Designing a minibinder for a Ner winged helix-turn-helix protein

A tyrosine sits in a loop of the target, between a leucine and an arginine, offering a binder both an aromatic ring and a hydrogen-bonding hydroxyl. The target is the Ner winged helix-turn-helix DNA-binding domain-containing protein of Deltaproteobacteria bacterium RIFOXYD12_FULL_56_24, and its designed partner is a helical minibinder of 77 residues. All structures and outcomes here are computed predictions, plausible but untested by experiment.

Target sequence: MDNQKPPQKPAERRAWIKYRLELAGYNFAKLSREHGLYRTAAKIALDKPYPRMERAIAEKIGVPPEVIWPERYQPVKQNSKRRRHKQ

Starting binder sequence: SREELARQQQFIPEIGRGNEDLLDSFVPYLSGQDLDAEAINAIAMHLERVLNAESDEERERGFRRAMEVLERYYAQQ

Backbone model:
């Protein structure tokens, strides 16, 4: 596993995130509690969009959240039509 | 739906009987539902307060707050 780049397959990405957090001295429970949340809150970000926890995870890992989860940070989600901005 | 709300609310009393492991199982269950992450965390925090409550008043408040989050979510559907 490339320690510098997040893998994009879901199971591999989850393992990479856990590994990178451990290198920073964190686990999901510790990160969640640091933010005043339930101990599994950071794990929710692994399953569905949770920008607050995505930013917290990204900060500890040292990689922008849009690099870890590029699919969540698209300008227009799954819309093949032009965005509503000017043309 | 009201039926899904009623079913989800059935788990809250079981958690309130002091079963912390059931709460840890309930959060992934909710993550499989059409709830957003912030609602799931709010429910979990209220139920954790139920588990740690020192009085019946605190316990009842925690239950009511968790139920309100679920009810509010389904009212927005």
């Amino acid at each position: 596993m490339d320690n510098q780049k997040p893998p994009q397959k879901p199971a591999e990405r989850r393992a990479w995130i856990k590994y990178r957090l451990e290198l920073a001295g964190y686990n999901f429970a510790k990160l969640s509690r640091e933010h005043g949340l339930y101990r599994t809150a950071a794990k929710i970000a692994l399953d569905k969009p949770y920008p607050r926890m995505e930013r917290a995870i990204a900060e500890k890992i040292g990689v922008p959240p849009e690099v870890i989860w590029p699919e969540r940070y698209q300008p227009v989600k799954q819309n093949s039509k032009r965005r509503r901005h000017k043309q | 739906s009201r039926e899904e709300l009623a079913r989800q609310q059935q788990f809250i009393p079981e958690i309130g009987r002091g079963n912390e492991d059931l709460l840890d199982s309930f959060v992934p269950y909710l993550s499989g539902q059409d709830l957003d992450a912030e609602a799931i965390n709010a429910i979990a925090m209220h139920l954790e307060r139920v588990l740690n409550a020192e009085s019946d008043e605190e316990r009842e408040r925690g239950f009511r707050r968790a139920m309100e989050v679920l009810e509010r979510y389904y009212a927005q559907q």

At the start, binder helices 2 and 3 gather around that tyrosine, Y38, while the loop between them meets target K48. Each candidate makes replacements in the baseline, the best binder so far, and they are carried forward only if it improves on that baseline.

How does V to A at position 27 alter the way the binder recognises the target? Predicted recognition worsens. In helix 2, V27 rests against target Y38 and I44, and with alanine the binder has no reliable placement. The valine's branched side chain probably supplies nonpolar contact that a lone methyl group cannot.

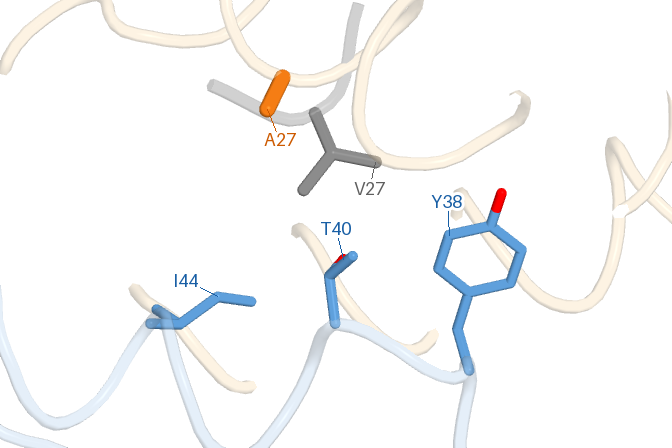
V to A at position 27, overlaid on the baseline pose, with the old side chain gray, the new one orange and target Y38, T40 and I44 blue. Dashes in these pictures mark polar contacts in a single prediction; the text goes by what most predictions agree on, which may be fewer bonds.

Could you tell me whether L to I at position 35 improves affinity for the target? Yes, predicted affinity improves greatly, and this candidate becomes the baseline. Both residues make a backbone hydrogen bond from the binder's loop to target K48, but binder E38 now also leans on target Y50. Isoleucine branches closer to the backbone, which may settle the loop and the start of helix 3.

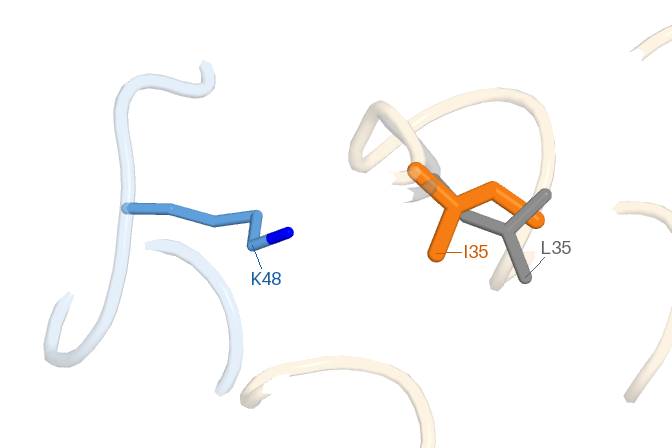
L to I at position 35, beside target K48.

Compared with the baseline, does the candidate with A to E at position 37 and E to N at position 48 bind better? No, modelled binding declines sharply. In helix 3, A37 nestles against target K48 and Y50, while E48 touches target Y38 and forms salt bridges with R33 and R39. The candidate has no dependable bound arrangement. Crowding at 37, lost charge at 48, or both could be responsible.

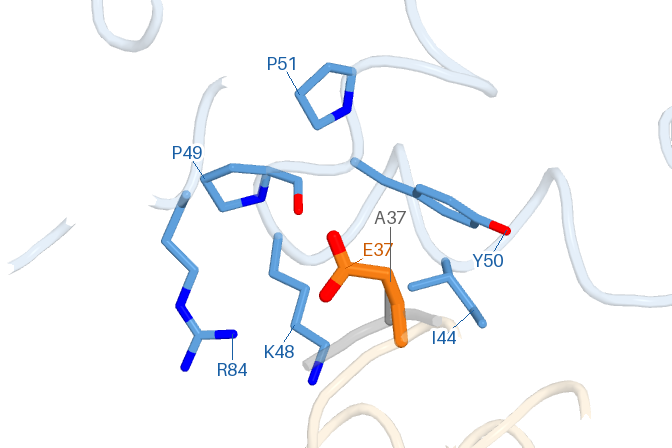
A to E at position 37, with target residues including I44, K48, P49 and Y50.

How do P to L at position 13 and L to M at position 30 alter recognition? It is predicted to improve, and both replacements join the baseline. Position 13, in helix 1, has no lasting target contact either way, and position 30, in helix 2, only grazes target K48. Binder I40 even loses its contact with K48, so the contacts do not explain the gain. Removing a proline may steady helix 1, but neither replacement is tested alone.

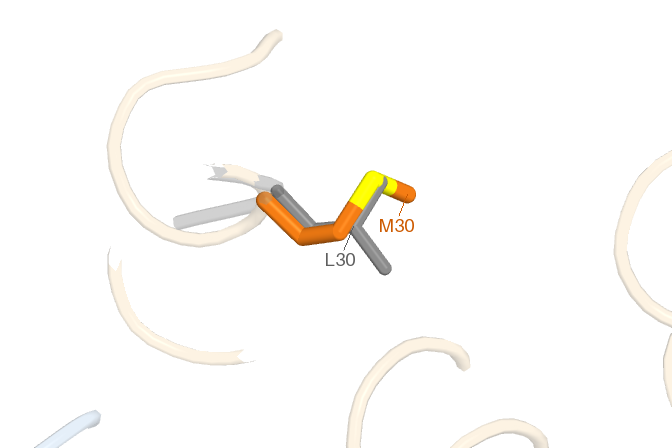
L to M at position 30, with no target residue near enough to draw.

Do D to G at position 21 and S to D at position 25 improve affinity? No, computed affinity is about steady, and neither is kept. These helix 2 positions make no consistent contact with the target before or after, which fits the outcome.

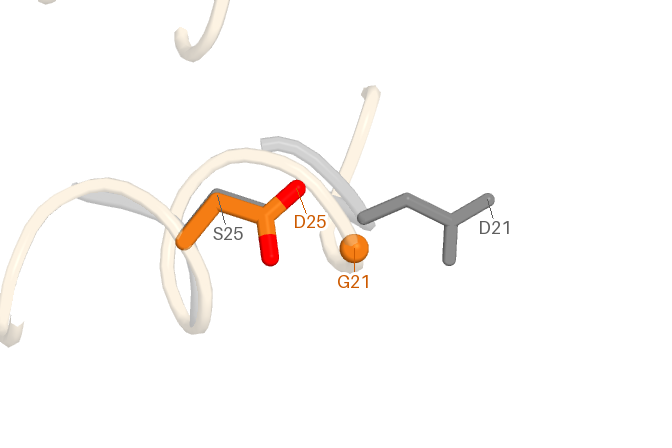
D to G at position 21 and S to D at position 25, with no target residue close enough to show.

Against the baseline, has binding improved with S to E at position 31? No, predicted binding falls steeply. In helix 2, S31 lies against target D47 and makes a backbone hydrogen bond to K48. Glutamate keeps that bond and reaches target I44, but brings negative charge close to D47, while binder I40 loses touch with I44. Both repulsion and extra bulk may contribute.

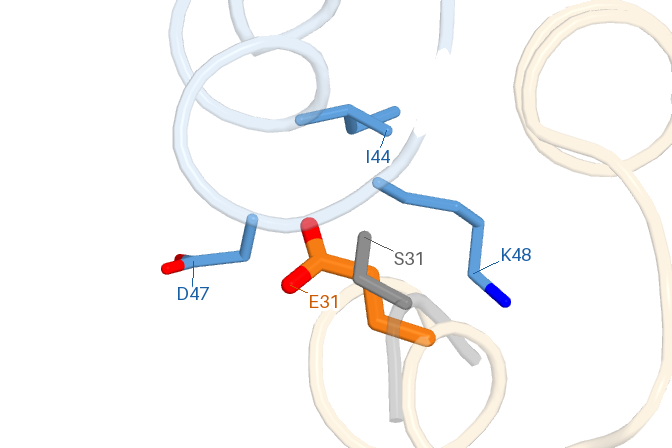
S to E at position 31, near target I44, D47 and K48.

What happens to recognition with D to N at position 24 and N to R at position 41? It is predicted to worsen greatly. D24, in helix 2, hydrogen-bonds to target Y38 and pairs with the charge of R39. N41, in helix 3, touches target L37 and hydrogen-bonds to the Y38 backbone. The candidate cannot be placed with confidence. Neutralising the aspartate and adding a long cation near an arginine-bearing loop are both plausible causes.

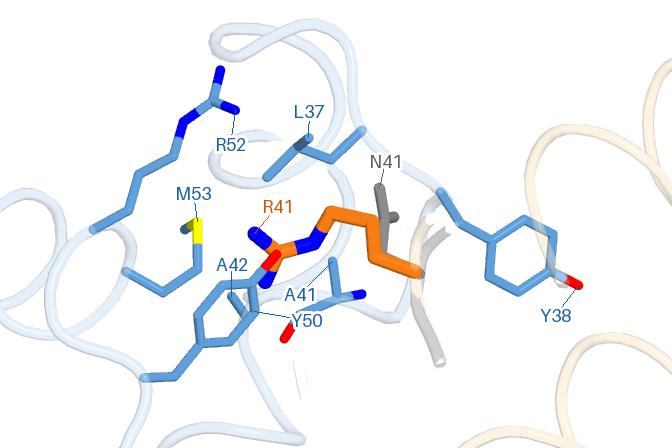
N to R at position 41, overlaid on the baseline pose, with target residues including L37, Y38 and A41.

Could you say whether F to W at position 11, S to D at position 25 and P to A at position 28 improve affinity? Yes, expected affinity rises greatly, and all three enter the baseline. None of these positions, 11 in helix 1 and the others in helix 2, holds a steady target contact before or after. Elsewhere, binder E20 now lies against target R39, binder D21 gains a salt bridge to it, and binder I40 regains target K48. Losing the proline may let helix 2 sit better, though the credit cannot be divided.

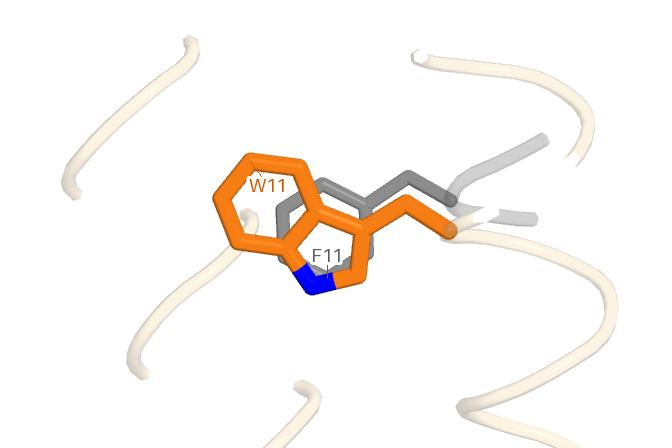
F to W at position 11, with no target residue within drawing range.

Does the candidate with A to D at position 37 bind better than the baseline? No, predicted binding declines severely. The alanine in helix 3 fits against target K48 and Y50, whereas aspartate leaves no trustworthy model of the complex. Despite the nearby lysine, this spot seems too snug for a larger, charged group that must shed water to enter.

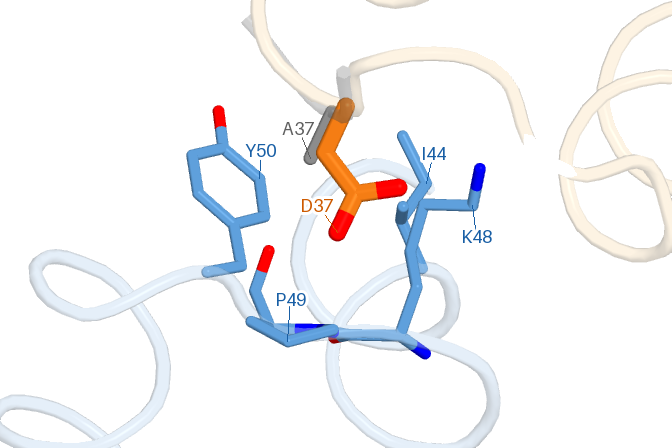
A to D at position 37, overlaid on the baseline pose, beside target I44, K48, P49 and Y50.

How does E to D at position 38 alter recognition? Modelled recognition is essentially unchanged, and the baseline stands. Binder E38, in helix 3, rests on target Y50, which the shorter aspartate only brushes. That side-chain contact therefore appears to contribute little.

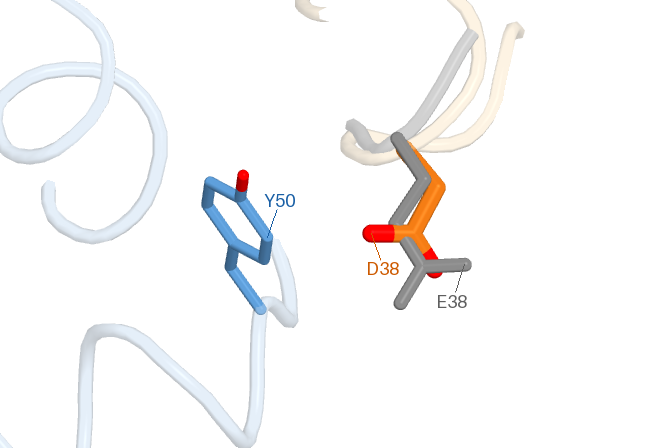
E to D at position 38, next to target Y50.

Does A to V at position 44 improve affinity? No, predicted affinity drops. Either residue touches target Y38 from helix 3. With valine, binder S31 gains a hydrogen bond to target D47, but binder N41 loses its contact with target L37 and its bond to the Y38 backbone. The added bulk may prop the helix away from that loop.

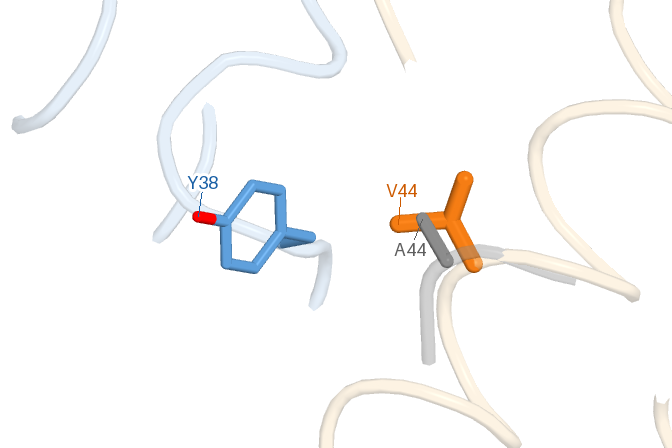
A to V at position 44, next to target Y38.

Relative to the baseline, is binding better with D to Q at position 24, E to Q at position 38 and E to K at position 48? No, computed binding is far weaker, and no convincing bound arrangement emerges. In the baseline, binder D24 and E48 both contact target Y38 and form salt bridges with R39 and R33 respectively, while binder E38 meets target Y50. Removing acids opposite arginines, and reversing one charge, is a likely cause, but no replacement is isolated.

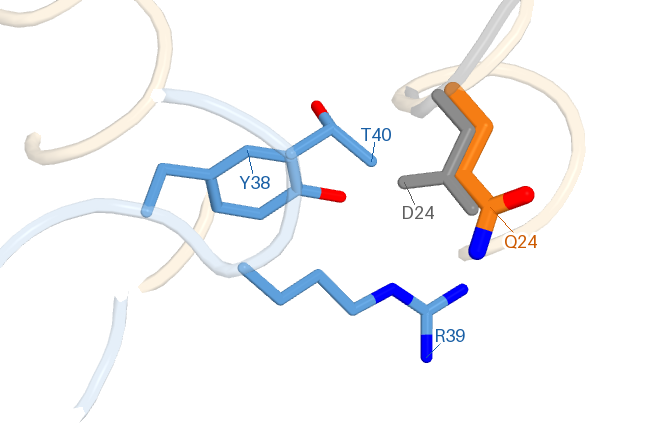
D to Q at position 24, overlaid on the baseline pose, near target Y38, R39 and T40.

What does A to L at position 37 do to recognition? Predicted recognition becomes much worse. Leucine keeps alanine's contact with target Y50 but trades K48 for I44. Along binder helix 2, S31 shifts from target D47 to I44, V27 loses target I44, and D21 loses its salt bridge to target R39. Since both acidic and nonpolar replacements fare badly here, size is the likely constraint.

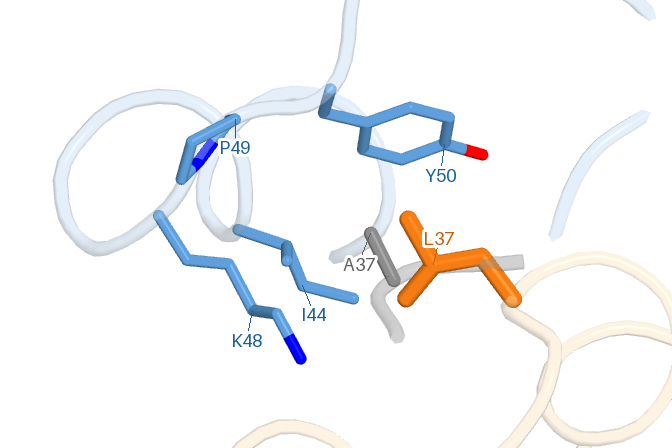
A to L at position 37, among target I44, K48, P49 and Y50.

Can you tell me whether Q to G at position 33 improves affinity? No, expected affinity holds roughly steady, so glutamine stays. This binder loop position bonds to target K48 through the backbone, and glycine does so too, suggesting that the side chain matters little.

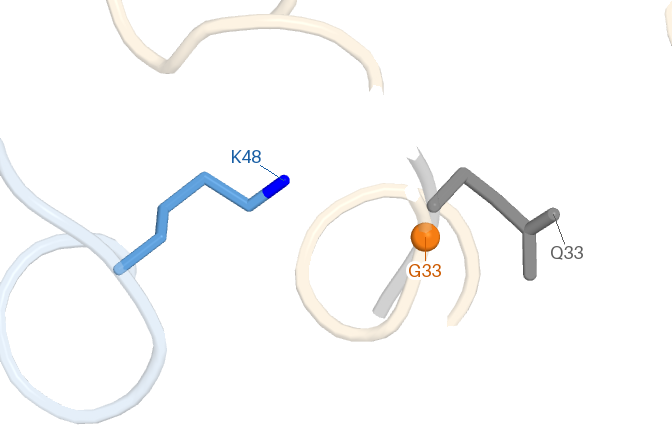
Q to G at position 33, beside target K48.

Does the candidate with L to K at position 23 bind more tightly than the baseline? No, modelled binding weakens greatly. Lysine, like leucine, lies against target Y38 from helix 2. However, binder E20 and D21 both lose their salt bridges to target R39, although binder E38 gains one to target R52. The new positive charge may repel R39 or compete for the acids that held it.

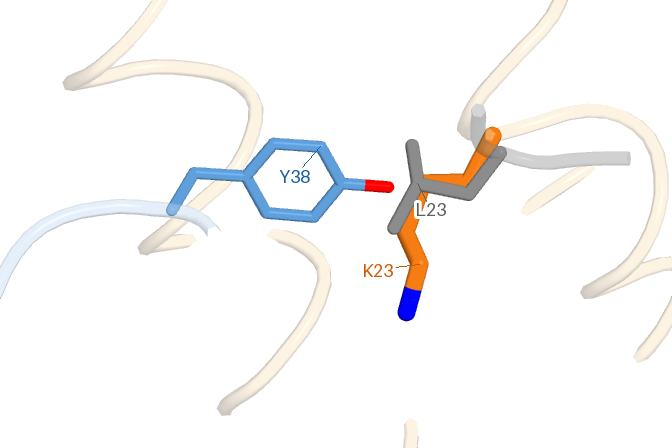
L to K at position 23, beside target Y38.

How does M to R at position 45 change recognition? It worsens in the prediction. Arginine preserves methionine's contacts from helix 3 to target L37 and Y38, and binder S31 gains a hydrogen bond to target D47. Yet binder E48 loses its salt bridge with target R33, perhaps because an arginine one helical turn away competes for the glutamate.

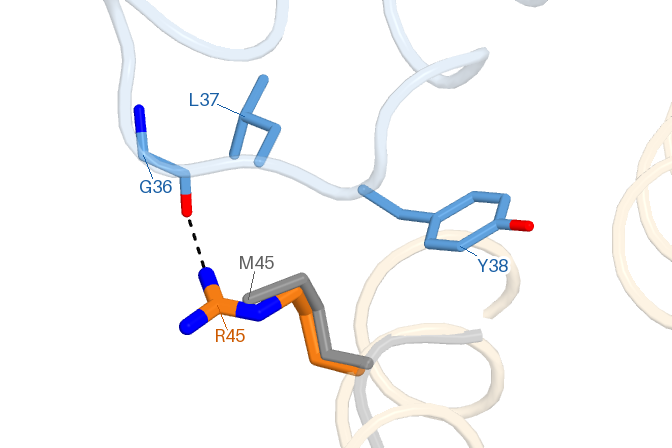
M to R at position 45, near target G36, L37 and Y38.

Would S to K at position 31 improve affinity? No, predicted affinity drops sharply. Where serine simply touches target D47, lysine adds a salt bridge to it, contact with I44 and a backbone hydrogen bond to K48. Meanwhile binder D21 loses target R39, and binder I40 loses target K48. Long side chains of either charge fare badly here, which suggests a shortage of room.

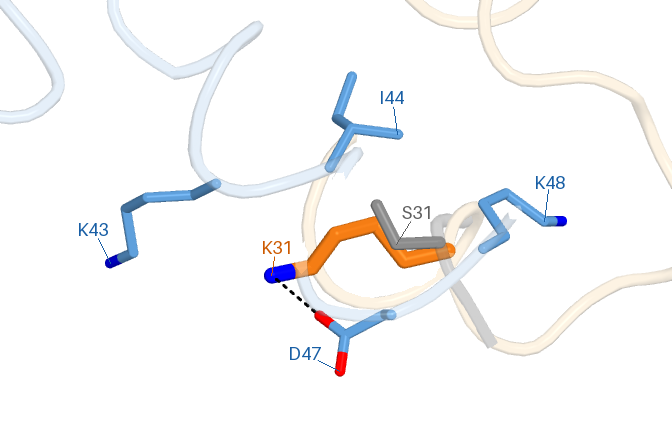
S to K at position 31, with target K43, I44, D47 and K48.

Compared with the baseline, does binding improve with V to S at position 27 and I to Y at position 35? No, computed binding declines. Serine gives up valine's contacts with target Y38 and I44, instead touching and hydrogen-bonding to T40. Tyrosine keeps the loop's backbone bond to target K48, and binder S31 gains a hydrogen bond to target D47. Lost nonpolar contact at 27 would match the alanine result there, though the tyrosine may share the blame.

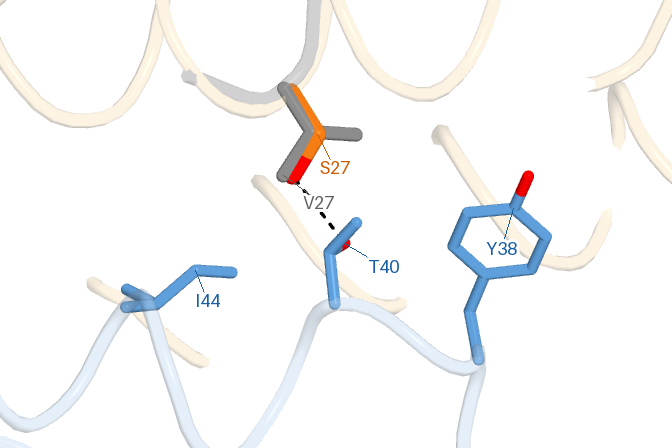
V to S at position 27, near target Y38, T40 and I44.

The best design overall, predicted to bind far better than the start, carries F to W at position 11, P to L at 13, S to D at 25, P to A at 28, L to M at 30 and L to I at 35.

Final binder sequence: SREELARQQQWILEIGRGNEDLLDDFVAYMSGQDIDAEAINAIAMHLERVLNAESDEERERGFRRAMEVLERYYAQQ

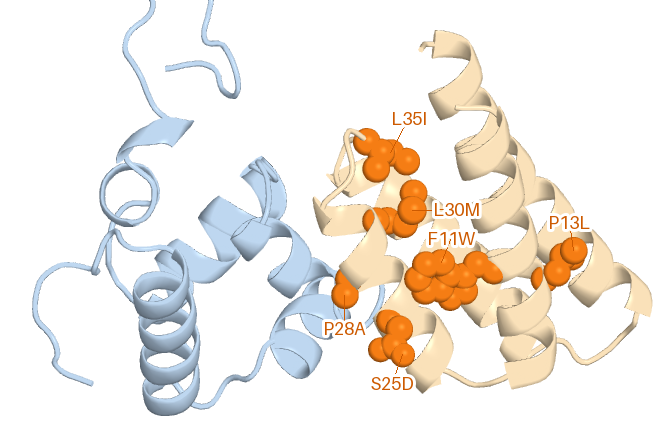
The whole final complex, with the target pale blue, the binder pale orange and side chains that differ from the start as orange spheres.

The predictions favor a binder that surrounds target Y38 and covers L37 and I44 with nonpolar side chains, here L23, V27, I40, A44 and M45, while binder N41 hydrogen-bonds to the Y38 backbone. Around this patch they favor acids, with binder E20, D21 and D24 facing target R39, and binder E48 facing target R33. The binder's loop holds target K48 through backbone bonds, with isoleucine preferred to leucine at 35. Glycine at 33 and aspartate at 38 are tolerated. Both candidates that remove a helical proline come out ahead, though always with other replacements.

The predictions also favor keeping binder positions 31, 37 and 44 small, as serine, alanine and alanine. They argue against shrinking V27, stripping the acids that face the target's arginines, or placing positive charge at 23 or 45.